The target is a DUF4868 domain-containing protein from Burkholderiales, or possibly one domain of it: MSLFALTSLPGSRIVRLVLTAALQKEIQDLFAEQLEAFEAGIVDTIAFDGRYTPDEGELLAIEGFHEAGALRDAVANPVSVEAYDPGQHGLDSVRALFTGQGERGAERVLIQRFERRRLIASRGLAIFYSGNTFRKMEQAGLTLDTKLLAVLDGGTLRFQSFHFLRQVFDLSEQYNEATNEDVQRFATHAKIAVEDADAFLAGAGALVRKKIALILQSGLLDKYSTRQIAAAAQEFDLPLDVDAQERIVLPGNRTALRRLLHFLDEDYYTSPISRTRYVSNSKRVAD

The starting design is a minibinder of 65 residues: MSEEKMNKLEDAIEVFADEGSPEGEQLAENIEEMGQEEMARKLYDYLGDQLTEDELKLVEEVLNS

Here is the predicted structure of the unmutated complex.
Amino acid sequence: MSLFALTSLPGSRIVRLVLTAALQKEIQDLFAEQLEAFEAGIVDTIAFDGRYTPDEGELLAIEGFHEAGALRDAVANPVSVEAYDPGQHGLDSVRALFTGQGERGAERVLIQRFERRRLIASRGLAIFYSGNTFRKMEQAGLTLDTKLLAVLDGGTLRFQSFHFLRQVFDLSEQYNEATNEDVQRFATHAKIAVEDADAFLAGAGALVRKKIALILQSGLLDKYSTRQIAAAAQEFDLPLDVDAQERIVLPGNRTALRRLLHFLDEDYYTSPISRTRYVSNSKRVAD
Amino acid sequence: MSEEKMNKLEDAIEVFADEGSPEGEQLAENIEEMGQEEMARKLYDYLGDQLTEDELKLVEEVLNS
């Protein structure tokens, strides 16, 4: 068993942390305990789509995870991985710690997030209580996290928190955001009117791009008329501005634009019993 | 403070809210009533442990300007 760090350093993304044999065993036992906790009570695993927020007892999964190969290769062949060197690798560059578990060549990869606040005594004055006395901490160190961020099985990464995961990994390939071409396609759609398409593209941030990608993927604008869409919006007291060519005019105000995009993504709905109106992105098709 | 920085702060809050973060939803309800500095301060205070390095850099740039 070897311990590795994922770093923010471009040329040293993965480094090996050399451990004493005693510490190797303690860390192996710790990660095994954390794996048991990670999997405890899990009743469902749901494909990650940038939309669904998991409940207690659920995990999200990314199949074909793009860094899976690098993580598995490190675990399978630890000696091929550059050892941590304080002259080249600052501990403040560490973003995660990981290790392998199981049969060689088929290891599961167990990943902890590493927060900068777990870095001990690299700066400032740190003190600790021992033997009735507070003492100065003289050496830099790490404390390990109490739980796993994610588990990689083959090419499939399982996790609970998208936001913690994106602190460690670049999820741009798995996070469905509209490209510039997609934004332009939306802005020039036959049912959409925008005053300045170039300005709209320039101002399209992460949320706008996420919603555009989901709206285009749904095909809603192709399946329904502007009149049908406007009627549905009126039910929720969301006035649409429709021009003489029966196009939905995108508002210039950011709040109004976001509200419109939420509506076109079908984030507005009415509960079947109480008839309560809700707004939520977190949904999946009922079977 | 550039219009670009304001837009990025708003986008971060709205993404958290869209992903179901209770703190993100609370911030998004008041997004039009906050200036850049208040927005950055609250984003850091309530969601700082969930921010990426780029988002933390943005927050720090706003708060230190």

The site spans helical stretches of the target, bearing Phe162, His163, Tyr175, Leu207, Lys210, Lys211, Arg254 and Arg258, along with strands carrying Arg95 and Arg113 and loops carrying Phe48 and Gly50. Every structure and outcome here is a model's prediction rather than an experimental finding.

The starting design, which the model cannot place reliably on the target, is our first parent. Every mutation is made in the binder, and a variant becomes the parent only by outperforming it.

Which way does predicted binding move when we change glutamate 32 to tryptophan? It deteriorates. A negative charge in the binder's second helix gives way to a bulky aromatic ring. Neither version has a dependable position on the target, so we have no contacts to explain the decline.

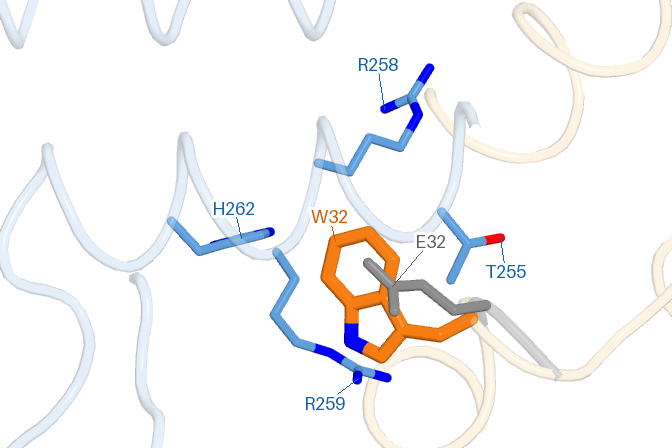
Glutamate 32 to tryptophan near Thr255, Arg258, Arg259 and His262, with the old binder laid onto the new pose, the old side chain gray, the new one orange and target residues blue. These views use one predicted model apiece and draw its polar contacts as dashes; the text counts only contacts that most of the models share.

Do glutamate 10 to glutamine, aspartate 18 to proline and glutamate 19 to threonine together weaken the modelled interaction? No, it is essentially unaffected. Three negative charges leave the first helix and the following loop, and proline restricts the backbone. The binder's placement stays uncertain, and opposing effects could be cancelling.

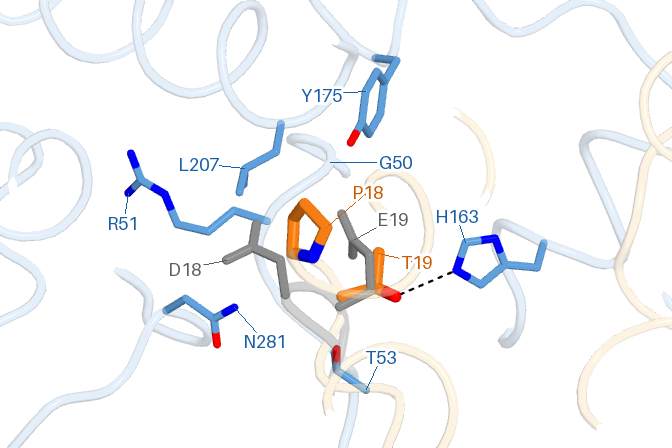
Aspartate 18 to proline and glutamate 19 to threonine, with the target's His163, Tyr175 and Leu207.

Is the valine 15 to phenylalanine variant predicted to bind worse than the parent? No, they are comparable. This first-helix side chain stays hydrophobic while growing considerably, but the extra surface brings no well-defined interface. We keep valine.

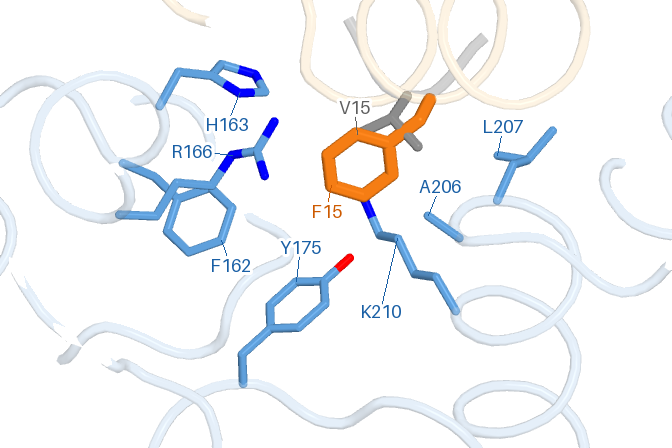
Valine 15 to phenylalanine, with the target's Phe162, Tyr175 and Leu207.

Would asparagine 7 to valine, aspartate 11 to glutamine and leucine 51 to alanine leave predicted binding unaffected? No, it drops. The first helix loses a polar amide and a charge, while a distant loop loses hydrophobic bulk. With three changes and no trustworthy contacts, we cannot assign blame.

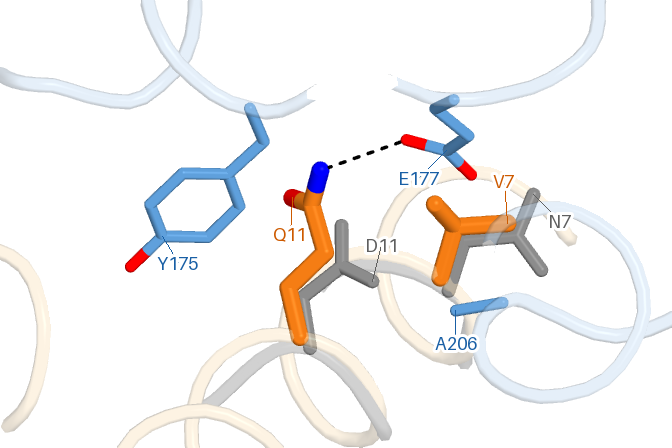
Asparagine 7 to valine and aspartate 11 to glutamine near the target's Tyr175, Glu177 and Ala206, with the old binder laid onto the new pose.

Does combining glutamate 14 to tyrosine, phenylalanine 16 to histidine and glutamate 19 to arginine impair predicted binding? Yes, it is impaired. The first helix loses one acid and the adjoining loop reverses a charge. That might suit an arginine-rich site poorly, but the binder remains unplaced, so this is conjecture.

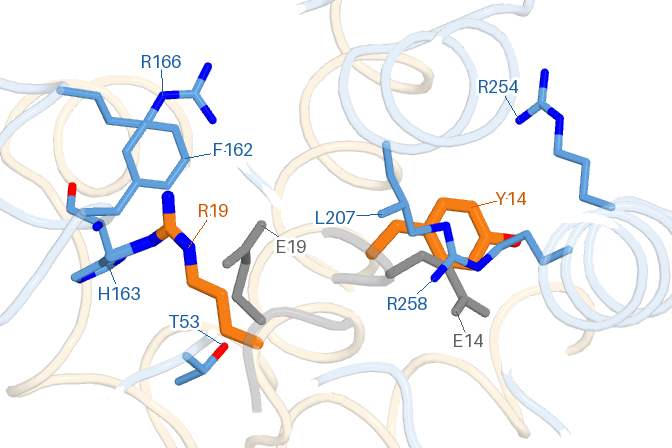
Glutamate 14 to tyrosine and glutamate 19 to arginine, with the target's His163, Arg166, Leu207 and Arg258.

In which direction does glutamate 14 to phenylalanine, on its own, take computed binding? Downward. This first-helix position exchanges a side chain that can form salt bridges for a nonpolar ring. The parent does not prefer the ring, for reasons the uncertain structures leave open.

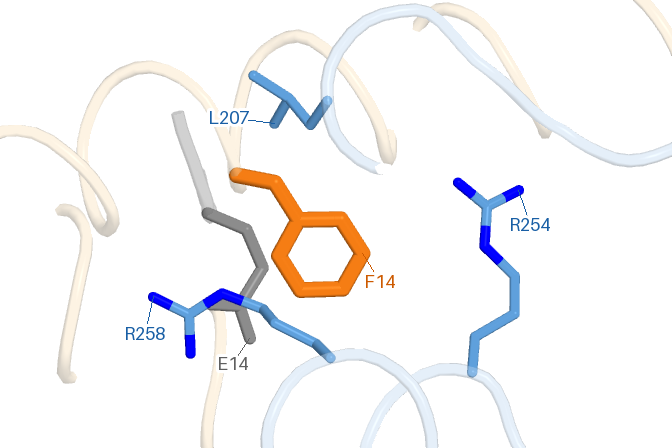
Glutamate 14 to phenylalanine, with the target's Leu207, Arg254 and Arg258.

Do glutamate 19 to aspartate, glutamine 50 to asparagine and leucine 51 to phenylalanine weaken the predicted interaction? Yes, they weaken it. All three lie in loops. Two shorten a side chain while preserving its functional group, and the third adds bulk. No firm contacts tell us which matters.

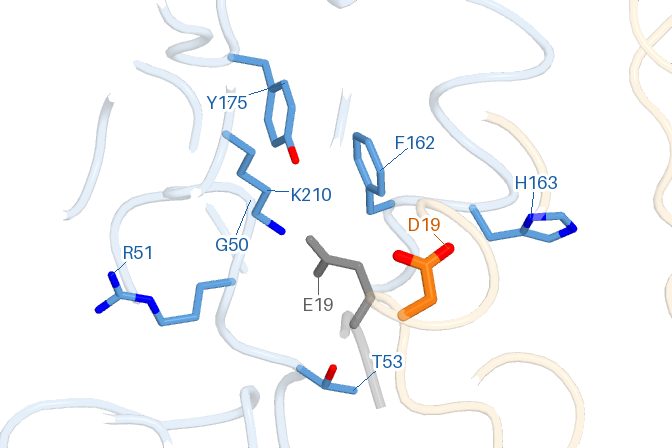
Glutamate 19 to aspartate, with the target's Gly50, Phe162, His163 and Tyr175.

Is the aspartate 18 to leucine variant a poorer binder than the parent in the model? Yes, it is poorer. Leucine generally suits helices better than aspartate does, but it gives up the charge and all side-chain hydrogen bonding at the end of the first helix. How either version meets the target is unresolved.

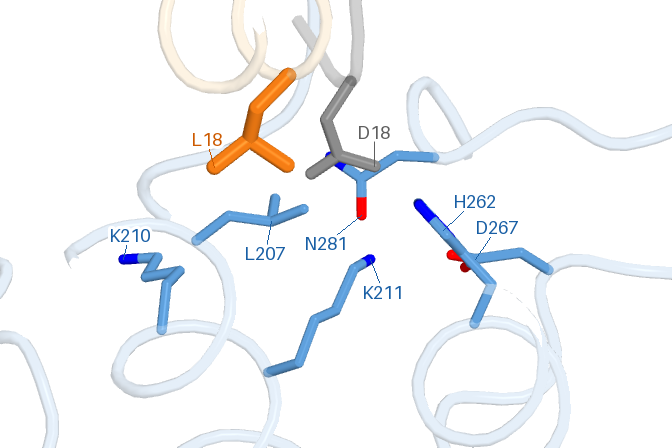
Aspartate 18 to leucine, with the target's Leu207, Lys210 and Lys211.

Is it true that glutamate 32 to arginine, leucine 51 to valine and glutamate 53 to isoleucine leave expected binding as it is? No, it falls. The second and fourth helices each lose an acid, one becoming a base, and the loop residue shrinks. A less negative binder may be less attracted to this site, though we have no reliable contacts to check.

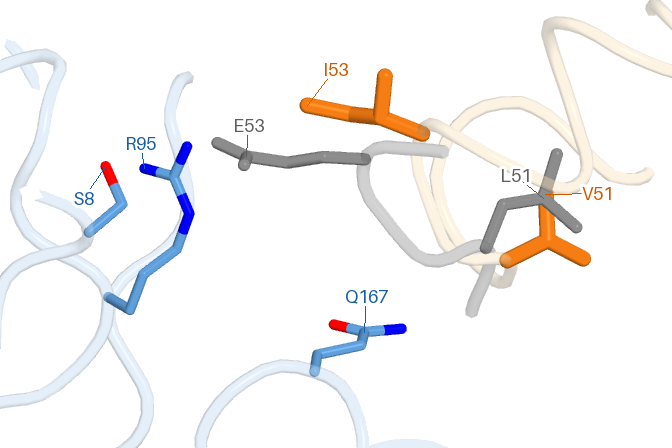
Leucine 51 to valine and glutamate 53 to isoleucine, with the target's Ser8, Arg95 and Gln167.

Does aspartate 18 to asparagine impair modelled binding? Yes, it does. Asparagine keeps nearly the same shape and can still hydrogen bond, but it is neutral. The binder is still not anchored, so we can only suspect that the charge is useful.

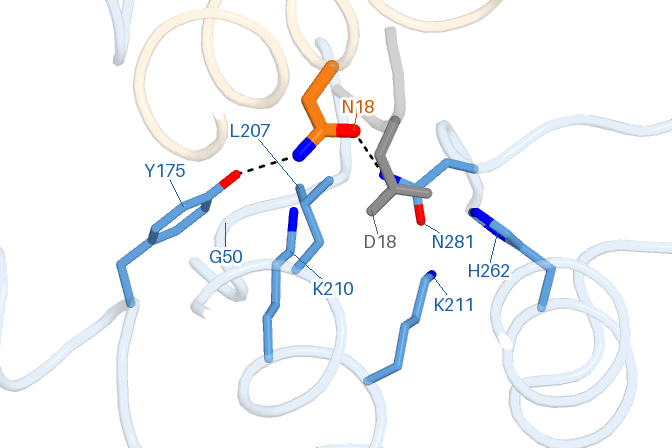
Aspartate 18 to asparagine, with the target's Tyr175, Lys210, Lys211 and Asn281.

Where does aspartate 18 to glutamine send predicted binding? It goes down. A longer amide is no substitute either, and again no definite interface appears. All three neutral single replacements fare worse, consistent with a preference for the acid. Proline breaks even, but it comes with two other mutations that could mask a cost.

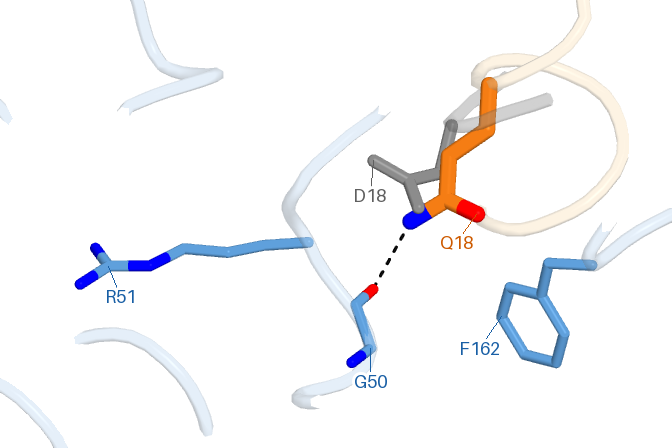
Aspartate 18 to glutamine near the target's Gly50, Arg51 and Phe162, with the old binder laid onto the new pose.

Does glutamate 14 to glutamine weaken the computed interaction? Yes, it weakens it. This removes a first-helix charge with little change in size. Like the tyrosine and phenylalanine variants, it is consistent with this parent favoring an acid here, although no partner can be identified.

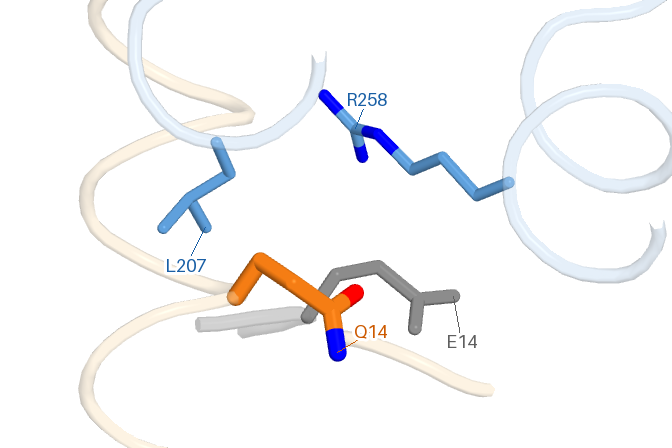
Glutamate 14 to glutamine, with the target's Leu207 and Arg258.

Is the aspartate 11 to phenylalanine variant expected to bind worse than the parent? Yes, worse. A small acid on the first helix becomes a large hydrophobic group. Both variants that neutralize this position lose ground, which may implicate charge, but neither settles into a clear position on the target.

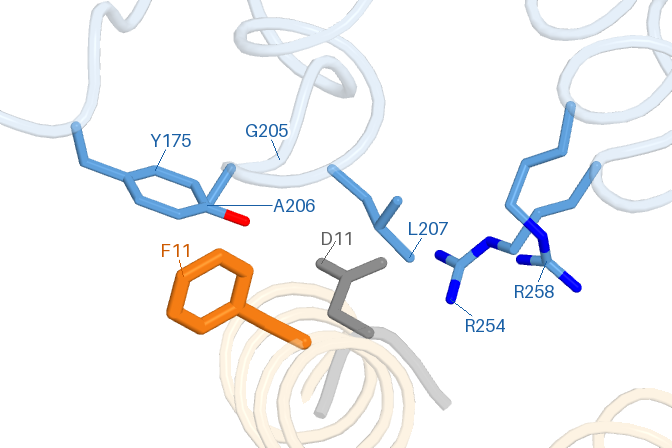
Aspartate 11 to phenylalanine, with the target's Tyr175, Leu207 and Arg254.

Would glutamine 50 to glutamate leave predicted binding untouched? No, it drops. This loop mutation adds a negative charge while preserving shape, so making the binder more acidic is no general remedy, even against a basic site. There are no dependable contacts to say why.

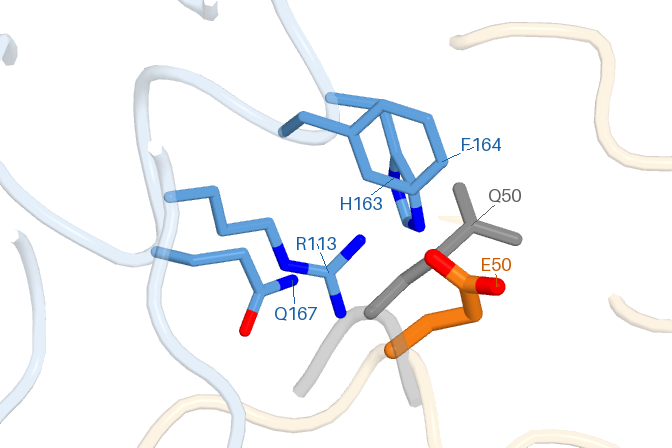
Glutamine 50 to glutamate, with the target's Arg113, His163, Phe164 and Gln167.

Does leucine 51 to valine, by itself, impair computed binding? Yes, it is impaired. The loop receives a shorter side chain that branches next to the backbone. Variants with alanine, valine or phenylalanine here all do worse, so leucine's shape may support the loop, though only valine is tested alone and the binder's placement remains doubtful.

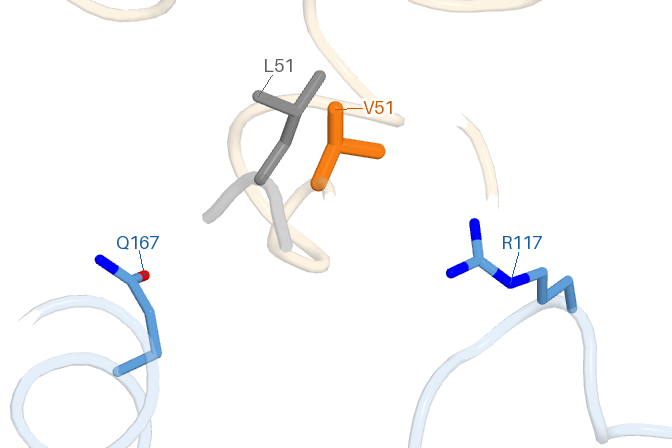
Leucine 51 to valine, with the target's Arg117 and Gln167.

Which way does predicted binding move with glutamate 19 to methionine? It improves greatly, and this variant becomes the parent. With glutamate in the loop after the first helix, the model cannot settle on an interface. With methionine it can: the side chain nestles against the target's Phe48, Gly50, Phe162, His163 and Tyr175, and a backbone hydrogen bond links the residue to His163.

These neighbors are mostly aromatic. The likely explanation is that a flexible, nonpolar side chain can mold itself to their rings, whereas burying a charged one means paying to strip away its water. That fits the other variants at this position: aspartate and arginine are charged, and threonine is short and polar, although each comes with other mutations.

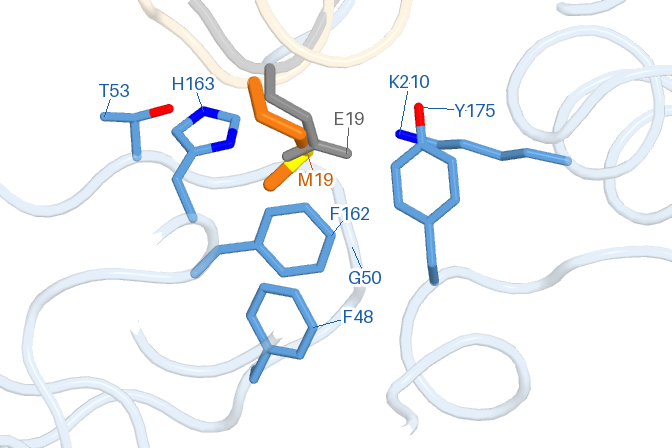
Glutamate 19 to methionine, with the target's Phe48, Gly50, Phe162, His163 and Tyr175.

With Met19 in place, do glutamate 14 to phenylalanine, glutamine 36 to leucine and glutamate 53 to aspartate weaken the predicted interaction? No, it tightens, and all three are carried forward. In the parent, Glu14 rests against the target's Leu207 and Arg258 and forms a salt bridge with the latter. Phe14 gives up that bridge, keeps both neighbors and also lies against Arg254. In the fourth helix, Glu53 pairs with the target's Arg95, while the shorter Asp53 sits against Arg95 and forms salt bridges with both it and Arg116. Position 36, in the third helix, makes no consistent contact with the target in either form.

We cannot credit any one mutation. Phe14 is unfavorable alone in the starting design, so either it becomes useful once Met19 anchors the binder, or its companions outweigh a continuing cost.

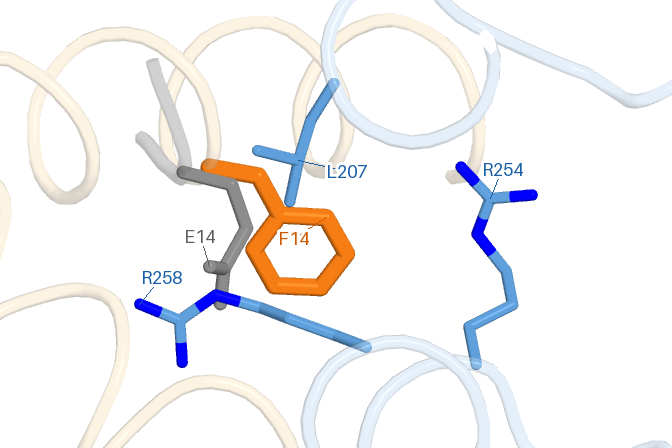
Glutamate 14 to phenylalanine, with the target's Leu207, Arg254 and Arg258.

This variant is the best design overall, with a confidently modelled interface and predicted binding far better than at the start: MSEEKMNKLEDAIFVFADMGSPEGEQLAENIEEMGLEEMARKLYDYLGDQLTDDELKLVEEVLNS

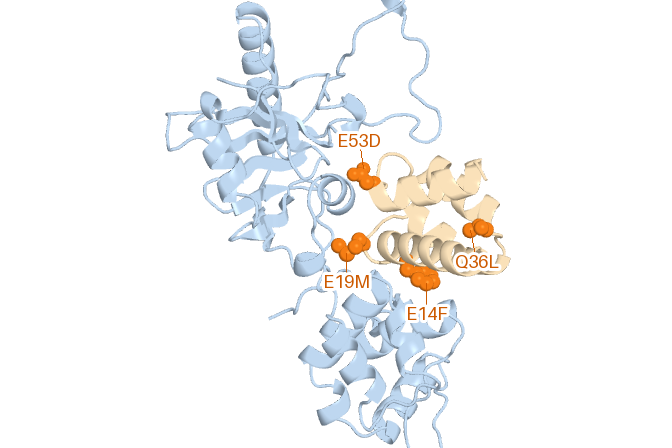
The final complex, with the target pale blue, the binder pale orange and side chains that differ from the start as orange spheres.

So what does this target want? Above all, the predictions favor a flexible hydrophobic side chain at binder position 19, set among the target's Phe48, Phe162, His163 and Tyr175. Nearby, the binder's Val15 lies against Tyr175, Phe16 against His163, and Phe14 against Leu207 and two arginines, although the ring at 14 appears in an improved variant only alongside Met19 and two other mutations.

Around this patch, the predictions favor acids facing the target's bases. The binder's Glu10 and Asp11 pair with Arg254, Asp53 with Arg95 and Arg116, and Glu55 with Arg166. Its Asp18 pairs with Lys210 and Lys211 and hydrogen bonds to Tyr175, despite the like charge of the target's Asp267 close by. Elsewhere, the binder's Glu32 hydrogen bonds to Asn253, Gln50 rests on His163 and Phe164, and Asp49 and Leu51 make backbone hydrogen bonds with Gln167.

The predictions argue chiefly against a charge at position 19. They also discourage neutralizing Asp11 or Asp18, putting tryptophan at 32, making Gln50 acidic or replacing Leu51, though these warnings are more tentative because they come from a parent with no settled position on the target.